Researcher: What surface does this nanobody cover on holo-[acyl-carrier-protein] synthase from Abyssicoccus albus?

Target: MIVGVGTDITTVSRFERIIEKNARFAAKILTPSELSVYNDKKGMNQLQYLAGRFAVKEAVAKAFGTGIGELNFQHIECLNNELGAPIVNVINNRIDSRYHNLMIHASISHNEDQVVAFVVIEEECVE

Starting binder: EVQLVESGGGLVQAGGSLRLSCVASGIEFDYDYLAWYRQPPGNERDWVATIRGGSTYYADSVKGRFTVSRDNAKNTLYLQMNSLEPEDTATYYCWDFEDLIWGQGTLVTVSS

A model of the two together, with the target as the first chain:
């Protein structure tokens, strides 16, 4: 059963200005594993990665109906599987258990300057 | 350099109301992603409310009692707090997600 849906759209070039202003921004948004991936990227690909992860995490928070707050950027991790598809998990056992044991589906798309994320959260399969 | 200054705290009786303000200053301020947090005495900071764009979000403990809003022309974030309870006693901080800065805090004490 679908628990919630969320979407977020953001401008990639906004992040260029943000990280120039505050170099710690990427580390606040990205988990250590995501930051490792980010640091291996260059130029526009790096900015698109950051913007994409920001958008996914916002969309997840919207799908829970909470926004970023109790569930924050470091509690949500979006990596890629072997096929390149986004795999999203909640990764902190100290936050409310309502955020765990759910299936989180995400799709990310971008053009030159915009990123959109779409998230569907459903109840974990009991089979 | 962006700075956040909270005000409006004080002593209030249970059931009362307060409105907190957070004034943001800085060059080229155009942020729409702000939050209120609070730190009860002897405890860690807890999330209270977030505003991003036109959307607002609240912790369960304050839903229906608190309202976050902003006035872009004044670069000010507000927290309207109604039906205050003693457990709302805390130092209240505003947080700017893009600049990664906290305000200095304003103390709210709710007496029974």
């Amino acid at each position: 059963m679908i628990v919630g849906v969320g979407t977020d759209i953001t401008t990639v070039s906004r992040f260029e200005r943000i990280i120039e202003k505050n170099a710690r921004f990427a580390a606040k948004i990205l988990t250590p594993s995501e930051l490792s991936v980010y640091n291996d990227k260059k130029g526009m690909n790096q900015l698109q990665y950051l913007a994409g992860r920001f958008a996914v995490k916002e969309a997840v928070a919207k799908a829970f109906g909470t926004g970023i707050g109790e569930l924050n950027f470091q509690h949500i991790e979006c990596l890629n599987n072997e096929l390149g598809a986004p795999i999203v998990n909640v990764i902190n056992n100290r936050i409310d258990s309502r955020y765990h044991n759910l299936m989180i589906h995400a799709s990310i798309s971008h053009n030159e300057d915009q990123v959109v994320a779409f998230v569907v959260i459903e109840e974990e399969c009991v089979e | 350099e962006v700075q956040l200054v909270e005000s409006g705290g004080g002593l209030v009786q249970a059931g009362g109301s307060l409105r907190l303000s957070c004034v943001a200053s800085g060059i080229e301020f155009d942020y729409d992603y702000l939050a209120w947090y609070r730190q009860p005495p002897g405890n860690e900071r807890d999330w209270v409310a977030t505003i991003r764009g036109g959307s607002t979000y609240y912790a369960d403990s304050v839903k229906g009692r608190f309202t976050v809003s902003r006035d872009n022309a004044k670069n000010t974030l507000y927290l309207q707090m109604n039906s205050l309870e003693p457990e709302d006693t805390a130092t209240y901080y505003c947080w700017d997600f893009e600049d990664l800065i906290w305000g200095q805090g304003t103390l709210v004490t709710v007496s029974s």

Modeller: With both chains numbered sequentially, it covers the target's helical phenylalanines F25, F54 and F73, the charged D8, R14, K28, E58 and K62, and a glycine-rich loop around I68. All structures and outcomes here are model predictions, plausible but untested by experiment.

Researcher: Is the binder worse after T50→L, R52→H and Y57→Q in CDR2?

Modeller: Yes, it is predicted to bind far worse. Originally T50 hydrogen-bonds to the target's I68 backbone, R52 forms salt bridges with its D8 and E58, and Y57 lies against its T66 and G67. The new design has no reliable pose, so I cannot apportion blame.

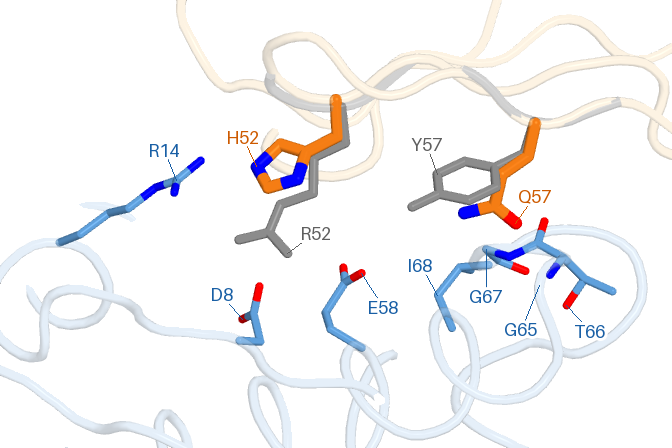
R52→H and Y57→Q laid onto the earlier pose near target D8, E58 and T66, with old side chains gray, new ones orange and target residues blue. Only one of the repeated predictions is pictured each time, with dashes for its possible hydrogen bonds; only those that persist from model to model count as bonds in the text.

Researcher: With Y31→F in CDR1, R52→L and E98→P in CDR3, does it hold on as well?

Modeller: No, the predicted hold is much weaker. F31 lacks the hydroxyl that bonded to the target's K21. L52 touches its E58 but cannot form salt bridges, and P98 trades a bridge to its R14 for a backbone hydrogen bond to N22. The binder's Y33 also loses E58, so the target's acidic patch probably lacks partners.

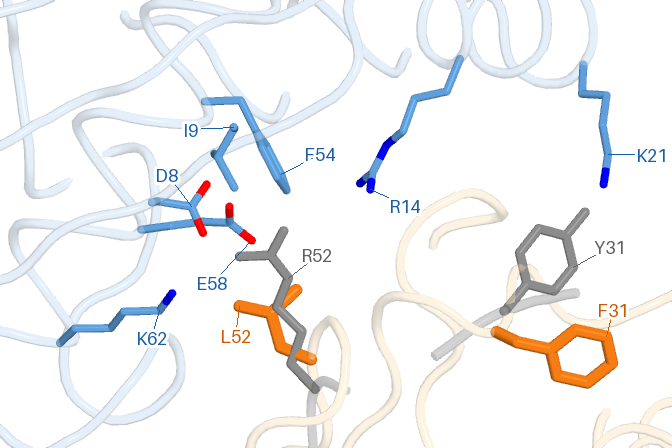
R52→L and Y31→F near target D8, K21 and E58.

Researcher: Should E98→D with L100→D, both in CDR3, enhance or reduce affinity?

Modeller: I expect them to reduce it. D98 keeps the bridge to the target's R14 but no longer reaches I18. Like the leucine, D100 touches the target's N22, F25 and K28, and it adds a hydrogen bond and a salt bridge. These may not repay the cost of putting a charge against F25.

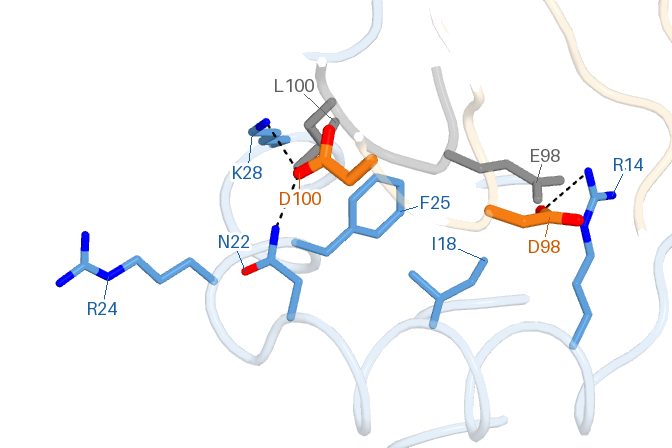
L100→D and E98→D near target R14, F25 and K28.

Researcher: Does binding survive R52→K, E98→M and D99→Q intact?

Modeller: Yes, and it is predicted to improve. K52 keeps both bridges to the target's D8 and E58, without arginine's close approach to the like-charged R14. M98 gives up R14 and I18 to nestle against the target's F25 and F54. In CDR3, Q99 loses the bridge to the target's K21 and only grazes N22. Less repulsion and better nonpolar burial could explain the gain, though no mutation is isolated. This design becomes the current lead, and all three carry forward.

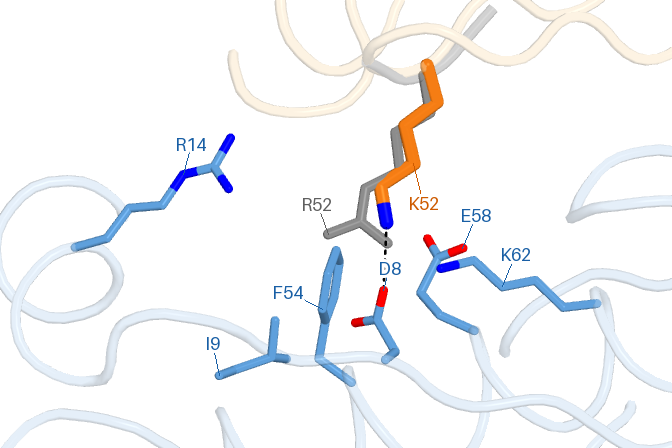
R52→K near target D8, R14 and E58.

Researcher: Would the lead bind better or worse after Y33→G in CDR1, Y57→R and F97→V in CDR3?

Modeller: Much worse, the model suggests. In the lead, Y33 rests against the target's F54 and F73 and hydrogen-bonds to E58, while F97 meets its F25, I29 and F73. Removing both rings along with Y57's plausibly strips away too much contact surface, and no dependable pose emerges.

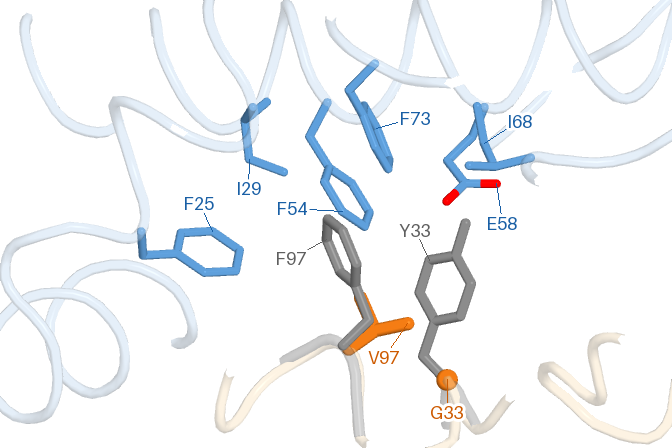
F97→V and Y33→G laid onto the earlier pose near target F25, F54 and F73.

Researcher: How does a design with D30→G in CDR1, T50→N and Y57→P compare with the current lead?

Modeller: Its predicted affinity falls far short. The lead's D30 pairs with the target's R14, while T50 and Y57 hold the target's glycine-rich loop. Glycine removes the charge, and proline may distort CDR2, but with the placement uncertain these are guesses.

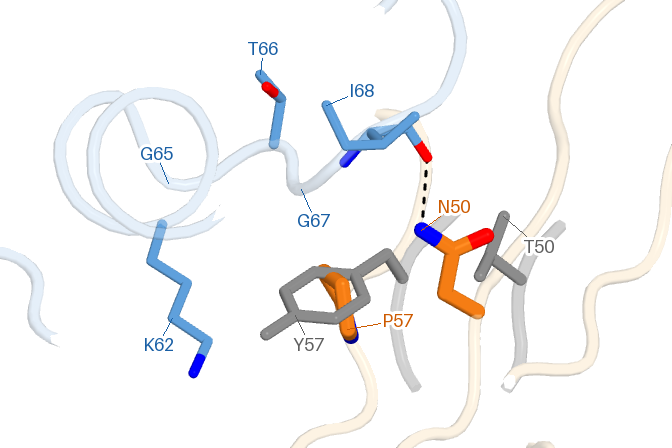
Y57→P and T50→N near target T66, G67 and I68.

Researcher: Is the binder worse after Y33→L and L100→N?

Modeller: Yes, far worse in the prediction. L33 touches the target's I68 and F73 but loses F54 and the hydrogen bond to E58. The polar N100 keeps only the target's K28, leaving N22 and F25. Both mutations uncover a phenylalanine, which probably contributes.

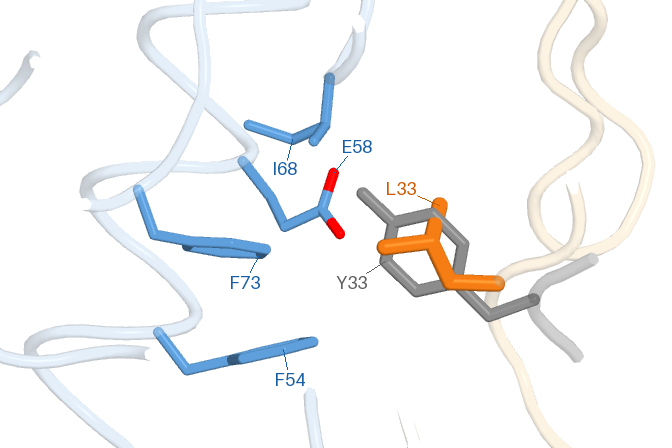
Y33→L near target F54, E58, I68 and F73.

Researcher: Does the K52→H, Y57→H design hold on as well as the lead?

Modeller: No, it is expected to hold less well. H57 preserves the contacts with the target's T66 and G67 and adds a hydrogen bond to the T66 backbone. H52 offers one hydrogen bond to the target's E58 in place of two salt bridges. Histidine is short and mostly neutral, so the lost charge pairing is the likelier cause.

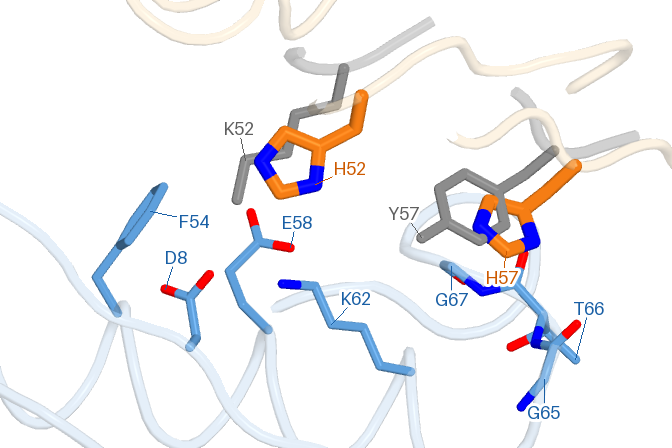
Y57→H and K52→H near target D8, E58 and T66.

Researcher: Are T50→R and L100→G expected to enhance or reduce affinity?

Modeller: To reduce it sharply, by prediction. Arginine may be too bulky where threonine meets the target's I68 backbone, and glycine has no side chain to cover its F25 and K28. The model cannot settle on a pose, so neither explanation is established.

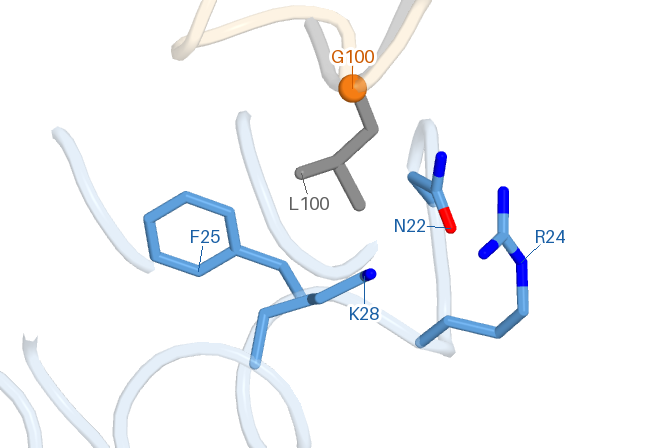
L100→G laid onto the earlier pose near target N22, F25 and K28.

Researcher: Does binding survive Y33→H, K52→R and L100→E?

Modeller: No, predicted binding weakens greatly. The restored R52 still bridges the target's D8 and E58. However, H33 touches only the target's I68, abandoning F54, E58 and F73, and E100 touches only K28. Those losses seem more telling than the return to arginine.

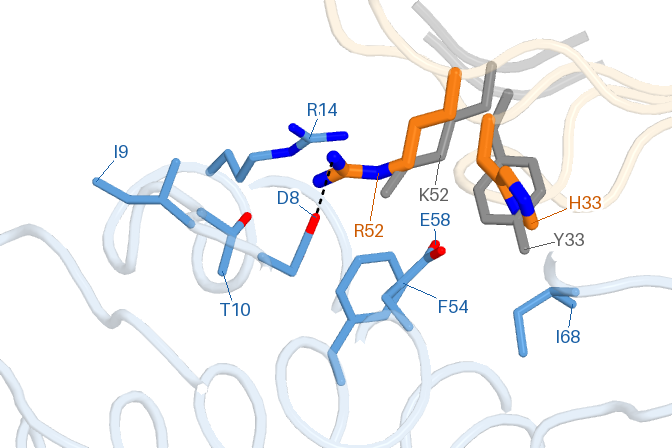
K52→R and Y33→H near target D8, F54, E58 and I68.

Researcher: Would it bind better or worse after Y33→S, T50→V and F97→L?

Modeller: Far worse, according to the model. S33 makes no lasting contact. V50 is threonine's size but lacks its hydroxyl, and it merely brushes the target's I68, with no hydrogen bond. L97 keeps the target's F73 and trades F25 and I29 for F54. The binder's framework D60 also loses its bridge to the target's R98, suggesting a wider loosening.

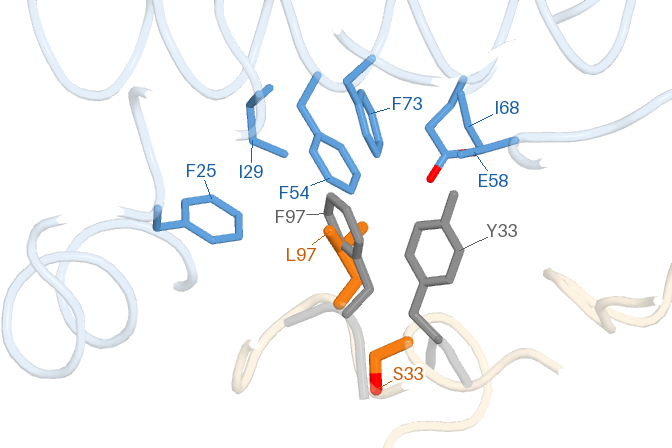
F97→L and Y33→S near target F25, F54, E58 and F73.

Researcher: How does D30→N with F97→Y compare in affinity?

Modeller: It is predicted to outperform the lead. N30 gives up the bridge to the target's R14. Y97 leaves the target's F25, I29 and F73 to lie against I68 and hydrogen-bond to its backbone, while the binder's Q99 gains a backbone hydrogen bond to the target's N22. Tyrosine's hydroxyl plausibly helps secure the target's loop, though the two mutations cannot be separated. Both carry forward in the new lead.

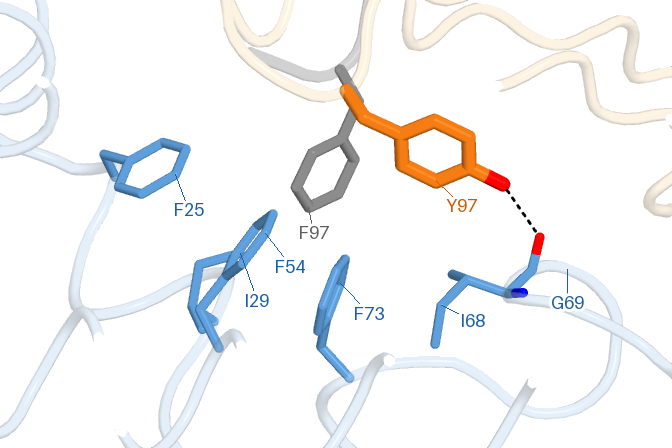
F97→Y near target F25, I68 and F73.

Researcher: Is the binder worse after T50→K and Y57→A?

Modeller: Yes, it is modelled to bind far worse. The lead's Y57 spans the target's G65 to G67, where glycines leave flat backbone for a ring to cover. Alanine is probably too small for that, and lysine may fit poorly where T50 bonds to the target's I68. No trustworthy pose is available to check.

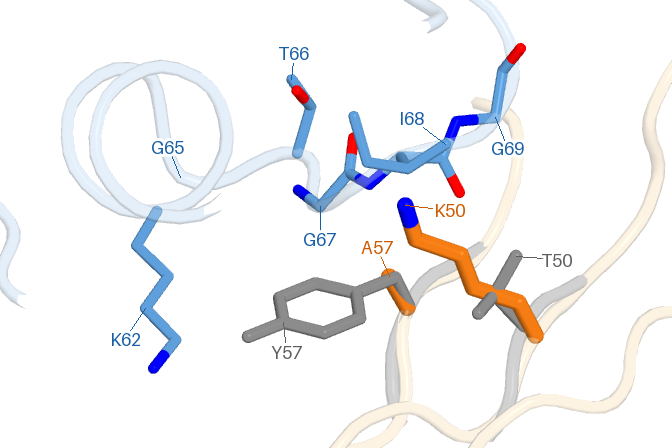
Y57→A and T50→K laid onto the earlier pose near target G65, G67 and I68.

Researcher: With I27→L in CDR1 and L100→S, does it hold on as well?

Modeller: No, the predicted hold is weaker. Neither residue at binder position 27 stays in contact with the target. S100 gains a hydrogen bond to the target's N22 and keeps K28, but loses F25, again suggesting that a nonpolar side chain suits this spot. The binder's D60 also loses its salt bridge.

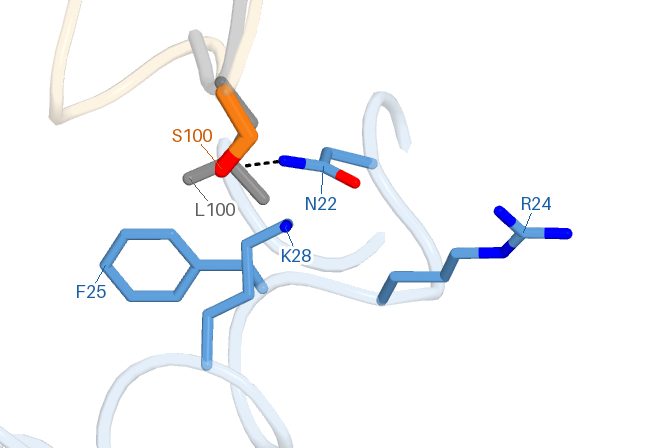
L100→S near target N22, F25 and K28.

Researcher: Should Y33→R, Y97→L and M98→F enhance or reduce affinity?

Modeller: They are expected to reduce it. R33 bridges the target's E58 and bonds to its I68 backbone, but leaves F54 and F73. L97 trades I68 for the target's I29 and all three phenylalanines, and F98 adds its R14 and I18. The binder's Q99 loses its hydrogen bond. With so much new contact, the decline has no clear explanation.

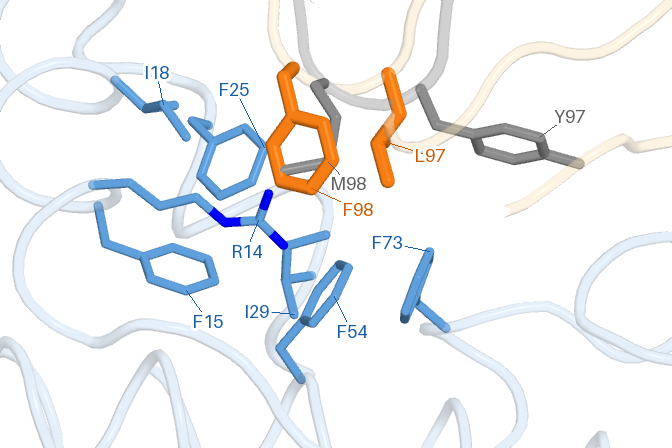
M98→F and Y97→L near target I18, F25, F54 and F73.

Researcher: Does binding survive I27→E and Y33→R intact?

Modeller: No, it is predicted to weaken greatly. E27, like the isoleucine, stays clear of the target. R33 bridges the target's E58 but loses F54 and F73, and the binder's M98 moves from the target's F25 to R14 and F15. Charge pairing seems a poor substitute for tyrosine's ring, though E27 could act indirectly.

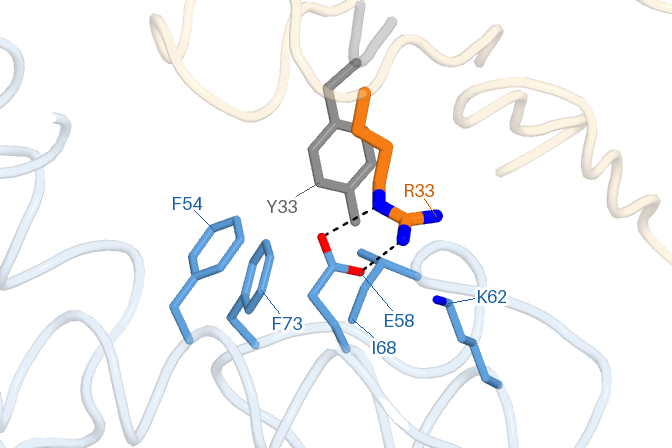
Y33→R near target F54, E58 and F73.

Researcher: Which design is best overall?

Modeller: The current lead, with D30→N, R52→K, F97→Y, E98→M and D99→Q. It has a confidently modelled interface and is predicted to bind better than the start.

Final binder: EVQLVESGGGLVQAGGSLRLSCVASGIEFNYDYLAWYRQPPGNERDWVATIKGGSTYYADSVKGRFTVSRDNAKNTLYLQMNSLEPEDTATYYCWDYMQLIWGQGTLVTVSS

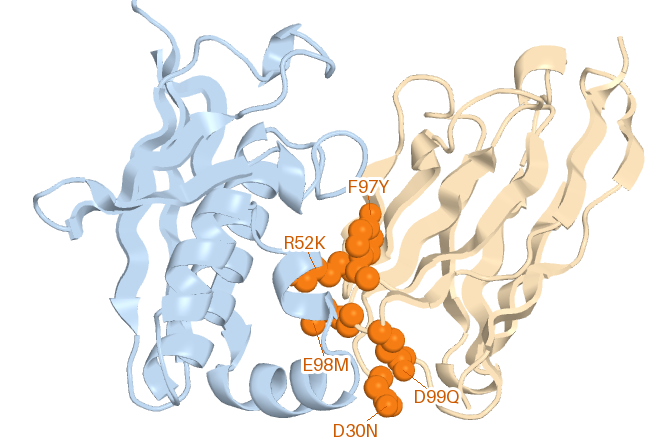
The final complex, with the target pale blue, the binder pale orange and side chains that differ from the start as orange spheres.

Researcher: What does this target want from a binder?

Modeller: The predictions favor tyrosine at binder position 33, covering the target's F54 and F73 while bonding to E58, and a positive charge at 52, lysine in the best design, for its D8 and E58. Along the target's glycine-rich loop, they favor a small hydroxyl at binder position 50 and tyrosines at 57 and 97, supported by the framework's W47. Around the target's F25, they favor nonpolar side chains such as the binder's M98 and L100.

They argue against replacing the binder's Y33, T50 or Y57, removing the charge at 52, or making 100 polar or tiny. Extra salt bridges do not ensure better predicted binding, and both improvements give some up. Since every design combines mutations, these preferences remain inferences.